An arginine is the landmark of this site on the target, an Rha family transcriptional regulator from Aquitalea sp. USM4, or possibly one domain of it. Beside it lies a helical surface rich in leucine and alanine, and the binder is a nanobody. Structures and effects on binding are a prediction model's presumably reasonable guesses, not measurements.

Target sequence: MEPIDKAISLAGNPTRLAKLVGLSQPTVRAWKLREKRIEADNVLKVSAALGYQVTPHELRPDIYPFETDAIPHEFREVLKEGK

Starting nanobody: QVQLVESGGGLVQAGGSLRLSCAVSGRAFSVSIMGWFRQAPGKEREFVATISSSESKTLYADSVKGRFTISRDTAKNMVFLQMNSLKIEDTALYYCAVTYVDFRGGFGDADLWLYWGQGTQVTVSS

This is the structural model for those sequences.
């Protein structure tokens, strides 16, 4: 599953993800349809809103090359422990 | 994927008290921001209370301030709402909810909360 599809699934649907991050549904739909890549700032918004269940690295490895890039320290500890 | 299950609702006389509980399953409870919302028949879901992951910050709707107390027990993955001096107007379906981002005053917007329980009914009689 592509990371953006996982993010949409975790939120429930494209409309729900858009509301969670304060973006338009067409913006999220464009990502789902591969018409545009998710932008760096929107990667951070999406990842944070989902509790980093999808990481910035997963969404844009070309911008966030390390697995823990842009993940707050407190979330890194929880995610590393598998809990 | 986080599951939230509310309990502790029931019928209570005006002036009485109830304690609601929310059992939270899944990862990352220690970094979660927890909240309570309520919905009366024919009304939109309204914010009641929220508590930060560290417990250092709480926020209450004006209508419940001084009467309701939100708390959490990280060891048990539980969130609580102590409701005192209940009024007929407090009658509603009460929901527990989770978010991971501090919206700095946006907590009253239900759309900013990621996962929700199914709710527990509180009915206050005269």
């Amino acid at each position: 599953m592509e990371p953006i599809d996982k993010a949409i699934s975790l939120a429930g649907n494209p409309t729900r993800l858009a509301k969670l991050v304060g973006l338009s549904q067409p913006t999220v739909r464009a990502w789902k349809l591969r018409e545009k890549r998710i932008e760096a700032d929107n990667v951070l918004k999406v990842s944070a809103a989902l509790g980093y269940q999808v990481t910035p690295h997963e969404l844009r490895p070309d911008i966030y090359p390390f697995e823990t890039d842009a993940i707050p320290h407190e979330f890194r500890e929880v995610l590393k422990e598998g809990k | 994927q986080v599951q939230l299950v509310e309990s502790g609702g029931g019928l209570v006389q005006a002036g009485g008290s109830l304690r609601l509980s929310c059992a939270v399953s899944g990862r990352a409870f220690s970094v979660s921001i927890m909240g309570w919302f309520r919905q009366a028949p024919g009304k939109e879901r309204e914010f009641v209370a929220t508590i930060s992951s560290s417990e250092s910050k709480t926020l209450y709707a004006d209508s419940v301030k001084g009467r309701f107390t939100i708390s959490r027990d990280t060891a048990k993955n539980m969130v609580f709402l102590q409701m005192n001096s209940l009024k007929i107007e407090d009658t509603a379906l009460y929901y527990c909810a989770v978010t991971y981002v501090d919206f700095r005053g946006g907590f009253g917007d239900a759309d900013l909360w990621l996962y929700w329980g199914q709710g527990t009914q509180v009915t206050v009689s005269s």

Numbering runs sequentially along each chain, without an antibody scheme. At the start, the binder's CDR3 makes most of the contacts. The backbone of its D111, W113 and L114 hydrogen-bonds to that arginine, target R16, while its Y100, V101 and L114 side chains rest on the stretch from target A48 to G51. CDR1 reaches the target's C-terminal end. Every substitution is in the binder, and each variant is built on and compared with the template, the best design so far.

Binding to the target, given Y100D and L114D, is predicted to drop sharply. In the template, Y100 lies against target G51 and F75, and L114 against target L20 and L50. The variant has no reliable pose, probably because these nonpolar surfaces cannot compensate a carboxylate for the water it sheds.

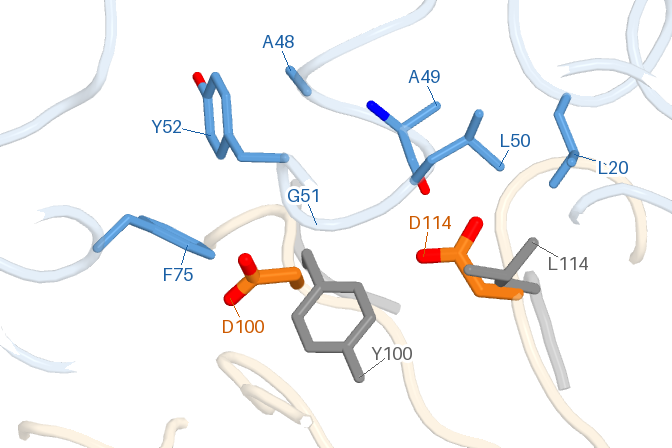
Y100D and L114D overlaid on the template's pose near target L20, L50 and F75, with old side chains gray, new ones orange and target residues blue. Here and below, any dashes link polar atoms that lie close in one sampled model; the description keeps to bonds found in a majority of the models.

The R27I and L114M variant loses predicted strength against the template. R27, in CDR1, had rested on target G82, and L114 on the target leucines. With the pose now uncertain, this pair cannot show which change matters.

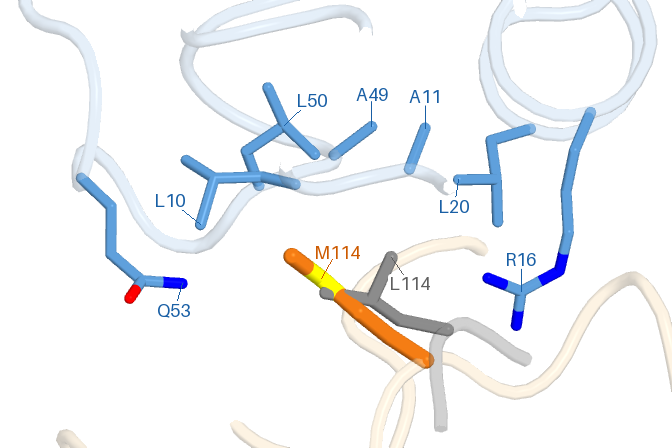
L114M beside target R16, L20 and L50.

When L114M is modeled alone, the complex is destabilized, again without a dependable pose, so this substitution could account for the previous loss. Methionine is hydrophobic but unbranched and flexible, suggesting that target L20 and L50 favor leucine's shape as well as its nonpolarity.

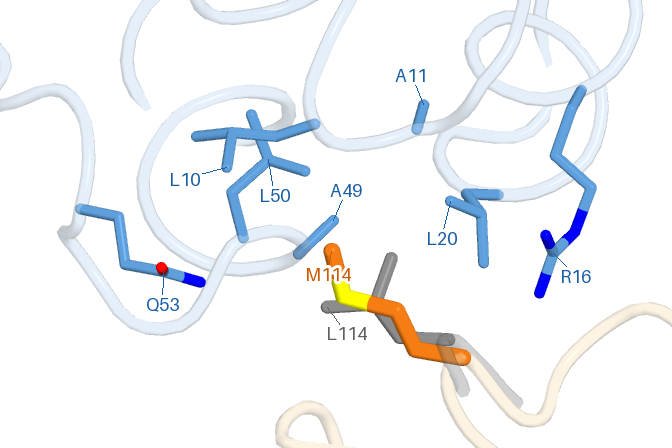
L114M with target L10, A11, L20 and L50.

With Y100I, predicted binding drops. The model can no longer place the binder with confidence. Isoleucine presumably lacks the reach and flat face that let tyrosine cover target G51 and F75.

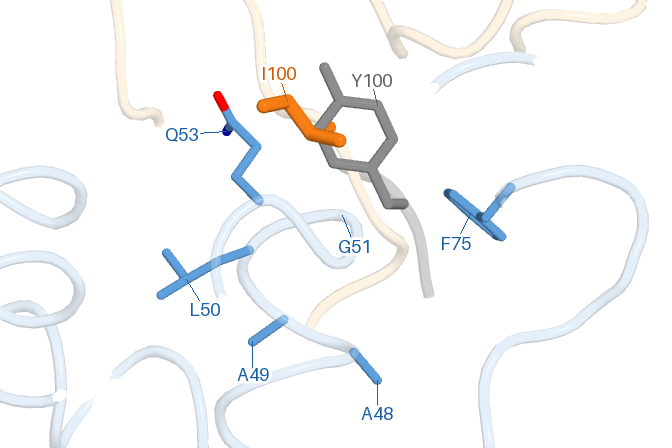
Y100I near target G51 and F75.

The interaction made by the D111E and L114Q variant is computed to be far weaker, and its pose is unsettled. Glutamate keeps the charge that D111 held against target K19, whereas glutamine brings a polar amide to target L20 and L50. The latter seems the harsher change, though it is not isolated.

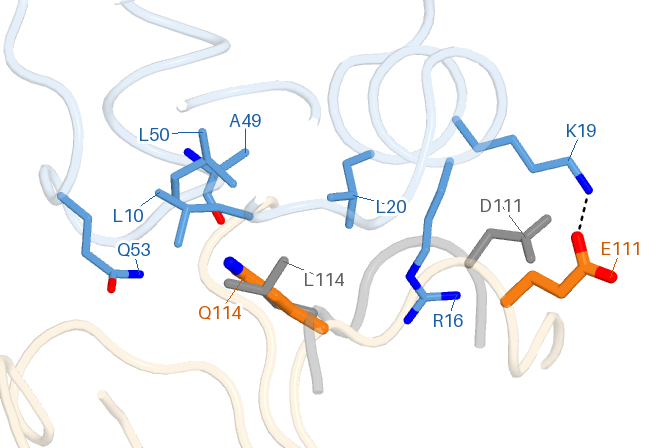
D111E and L114Q near target R16, K19 and L20.

Modeling A28G with Y100E greatly destabilizes the complex and leaves no trustworthy pose. A28 only grazed target V78, so the likelier cost is a charge replacing the ring against target G51 and F75. Glycine may also loosen CDR1.

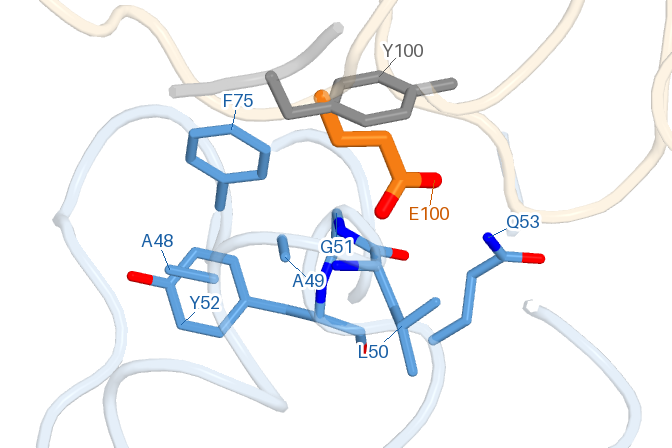
Y100E overlaid on the template's pose near target G51 and F75.

Given R27G and V101M, binding is expected to fall. Glycine removes the side chain that met target G82, and methionine may be too long where V101 sat against target A48 and A49. No clear pose emerges to test either idea.

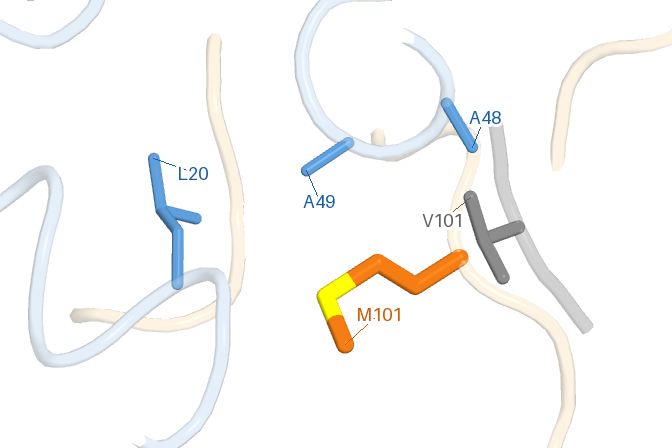
V101M near target L20, A48 and A49.

The A28T and F103Y variant gains predicted strength over the template. T28 brushes target V78 much as alanine did. In CDR3, F103 only skimmed target L20, but tyrosine's added hydroxyl hydrogen-bonds to that residue's backbone, and binder Y100 now also meets target L50. The new bond is the plausible cause, although the substitutions are not tested separately. Both enter the template.

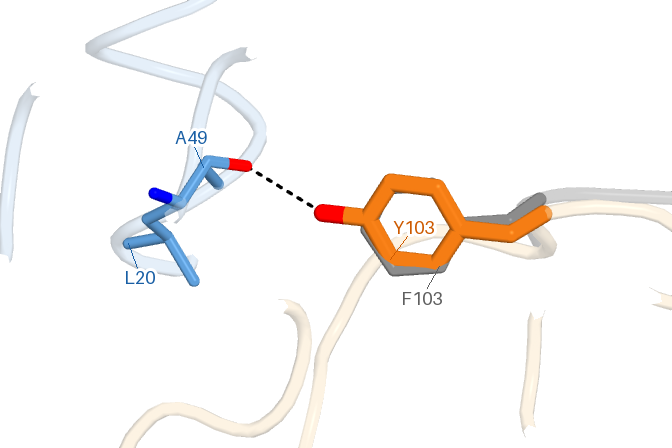
F103Y beside target L20 and A49.

When Y100W and Y103L are modeled, the complex is destabilized. W100 keeps tyrosine's contacts with target L50, G51 and F75, but L103 cannot bond to the backbone of target L20 and finds no steady partner. Nearby packing shifts without making up the loss: binder V101 trades target A48 for L20 and A49, and binder L114 picks up target A11.

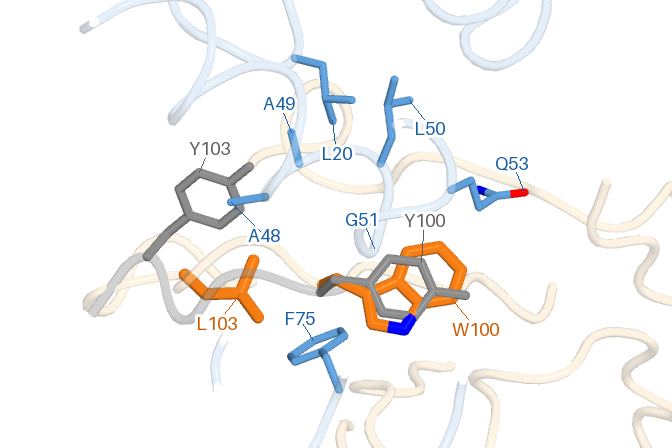
Y100W and Y103L near target L20, L50 and F75.

Predicted binding, given Y100G and L114Q, drops steeply, and the pose becomes unreliable. Glycine leaves no side chain to cover target L50, G51 and F75, while glutamine makes the neighboring leucine contact polar. The binder probably loses much of its hydrophobic footing at once.

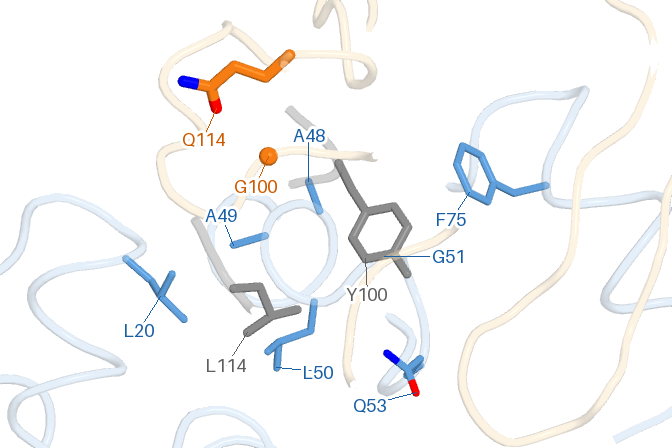
Y100G and L114Q near target L20, L50 and F75.

The Y100F and Y103L variant makes a weaker modeled interaction. F100 preserves the packing on target L50, G51 and F75, and binder V101 adds target A49, but L103 again loses the bond to target L20. Both aromatic replacements at 100 thus hold the pose, and the shared Y103L is the suspected source of both losses.

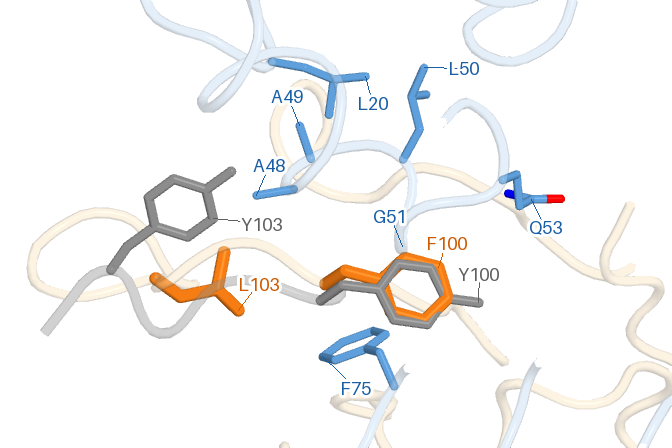
Y100F and Y103L near target L20, G51 and F75.

With D111F and L114R modeled, the complex is strongly destabilized and has no convincing pose. Phenylalanine removes the negative charge beside target K19. Arginine brings a positive charge to target L20 and L50, close to target R16, which likely adds repulsion to the cost of burial.

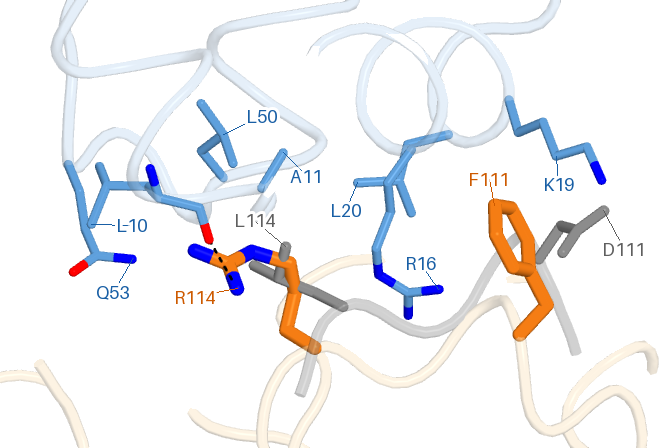
D111F and L114R near target R16, K19 and L20.

Binding, given Y100L and L114N, is predicted to fall a long way, with the binder's placement uncertain. Leucine lacks the ring that covered target G51 and F75, and asparagine is short and polar against target L20 and L50. Both echo earlier changes at these positions.

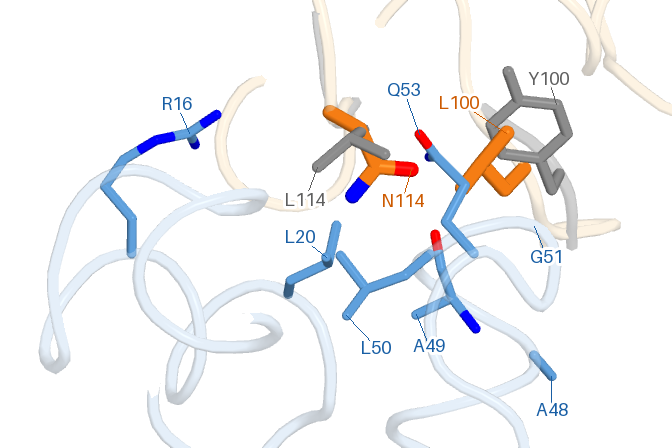
Y100L and L114N overlaid on the template's pose near target L20, L50 and G51.

The S30V and W113E variant loses much of the template's predicted strength and has no firm pose. S30, in CDR1, only brushed target V78, and W113 bonded to target R16 through its backbone, which glutamate also has. These contacts do not explain the loss, although the tryptophan may support CDR3's shape.

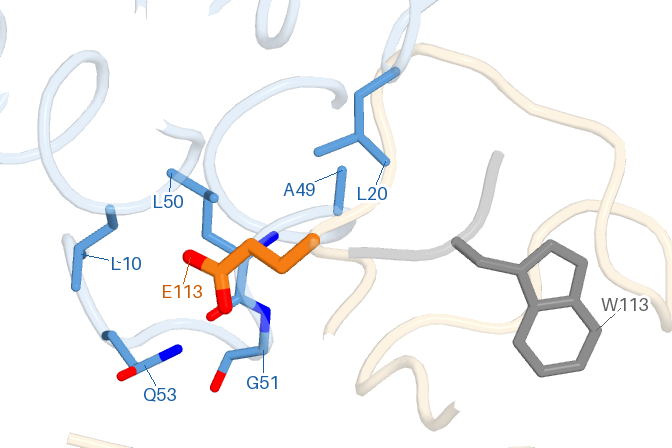
W113E overlaid on the template's pose near target L10, L50 and Q53.

When L112I is modeled, the complex is destabilized. L112, in CDR3, lightly touched target K19 and L20; isoleucine retains only the touch on L20, while binder V101 gains target A49. Such small shifts explain little, though branching next to the backbone may suit this loop poorly.

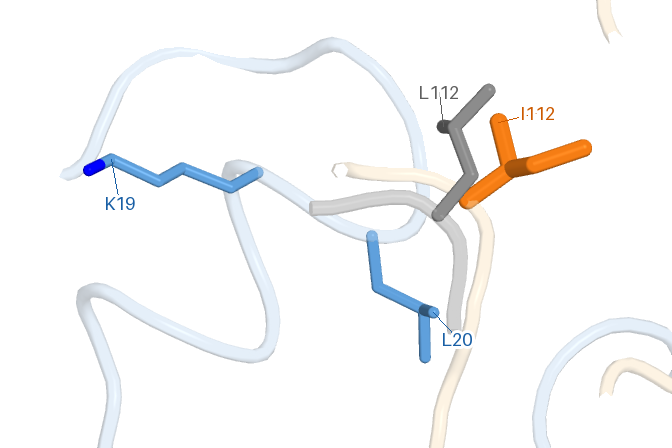
L112I beside target K19 and L20.

Given L112R, predicted binding rises. Where leucine made only glancing contact, arginine hydrogen-bonds to the backbone of target L20 and V21. These residues end a helix, where free carbonyls typically welcome a long, positively charged donor. This single substitution joins the template.

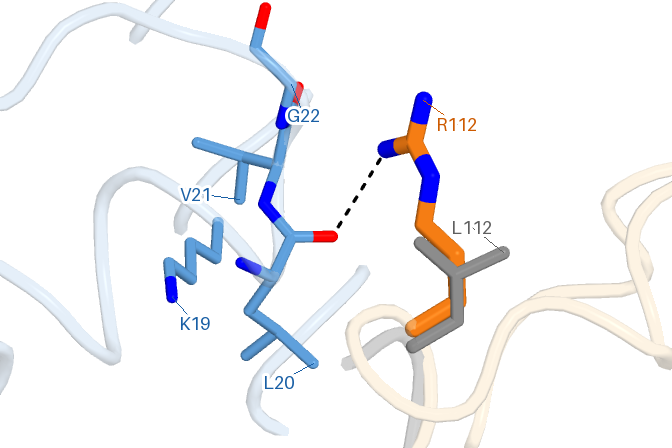
L112R with target K19, L20, V21 and G22.

The R27K and K57R variant keeps roughly the template's predicted strength. K27 rests on target G82 as arginine did, and position 57, in CDR2, has no steady target contact with either side chain. Both swaps conserve charge, and neither is carried forward.

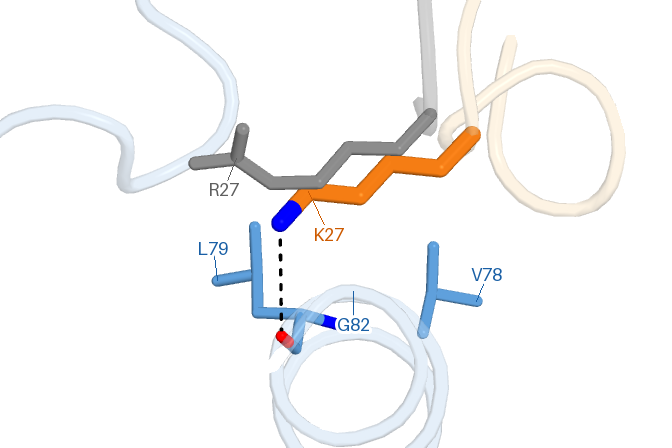
R27K near target V78, L79 and G82.

When R27K is modeled with Y115F, the complex is stabilized. K27 leaves target G82 and grazes target V78, L79 and E81. Position 115, in CDR3, gives up a hydrogen bond to target Q53 and packs on target L10, while binder R112 loses its bond to target V21. Since R27K brought no gain alongside K57R, the phenylalanine's nonpolar contact is the likelier benefit, though it is not tested alone. The template takes both substitutions.

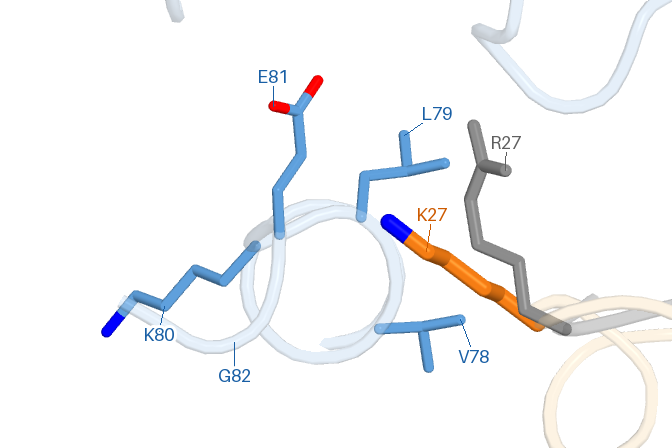
R27K near target V78, L79, E81 and G82.

With V101T and L114A, binding is predicted to drop sharply. The more polar T101 only skims target A48 and A49, where valine packed on A48. A114 keeps target L20 but no longer reaches target A11 or L50, and binder R112 loses its bond to target L20. Thinner hydrophobic packing is the probable cause, with each substitution's share unknown.

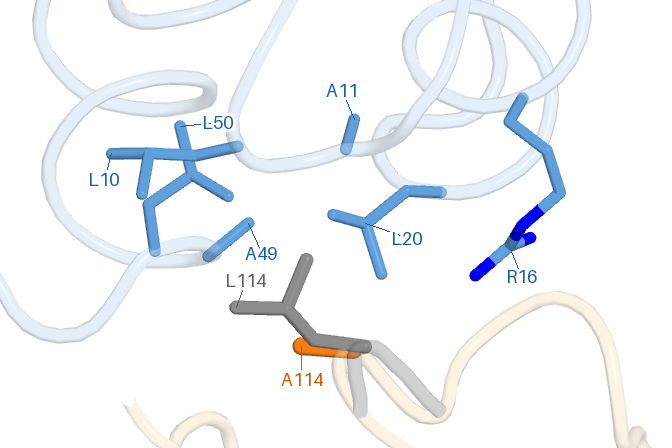
L114A near target A11, L20 and L50.

The best design overall carries R27K, A28T, F103Y, L112R and Y115F. It has a confidently modeled interface and is predicted to bind far better than the starting nanobody.

Final nanobody: QVQLVESGGGLVQAGGSLRLSCAVSGKTFSVSIMGWFRQAPGKEREFVATISSSESKTLYADSVKGRFTISRDTAKNMVFLQMNSLKIEDTALYYCAVTYVDYRGGFGDADRWLFWGQGTQVTVSS

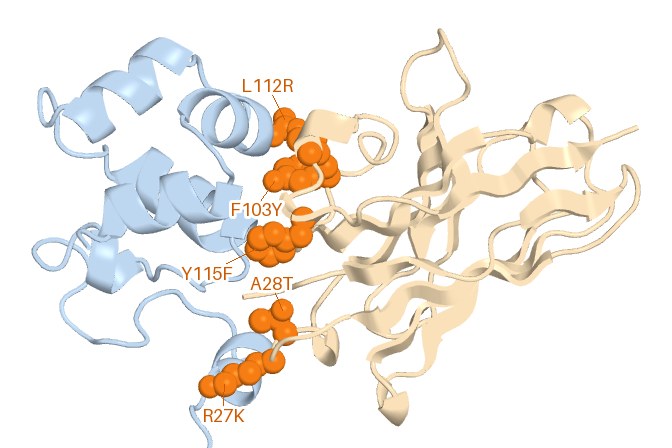
The final complex, with the target pale blue, the binder pale orange and side chains that differ from the start as orange spheres.

For this target, the predictions favor a hydrophobic CDR3 center edged with hydrogen bonds. The center is leucine at binder position 114, against target A11, L20 and L50, and an aromatic ring at 100, over target L50, G51 and F75. Tyrosine is the best-supported ring there. A compact valine at 101 meets target A48, and phenylalanine at 115 meets target L10.

At the edge, the model favors side-chain donors for the backbone of target L20: tyrosine at 103 and arginine at 112. Binder D111 and W113 are worth keeping, since their backbone engages target R16, although neither is varied alone. In CDR1, T28 and V31 pack on target V78, with V31 also covering target E74 and F75, and position 27 appears to accept lysine or arginine.

The predictions argue against charged, polar or small residues at 100 and 114, and against losing the donor at 103. Even conservative hydrophobic swaps call for care, as Y100I, L112I and L114M each weaken predicted binding on their own.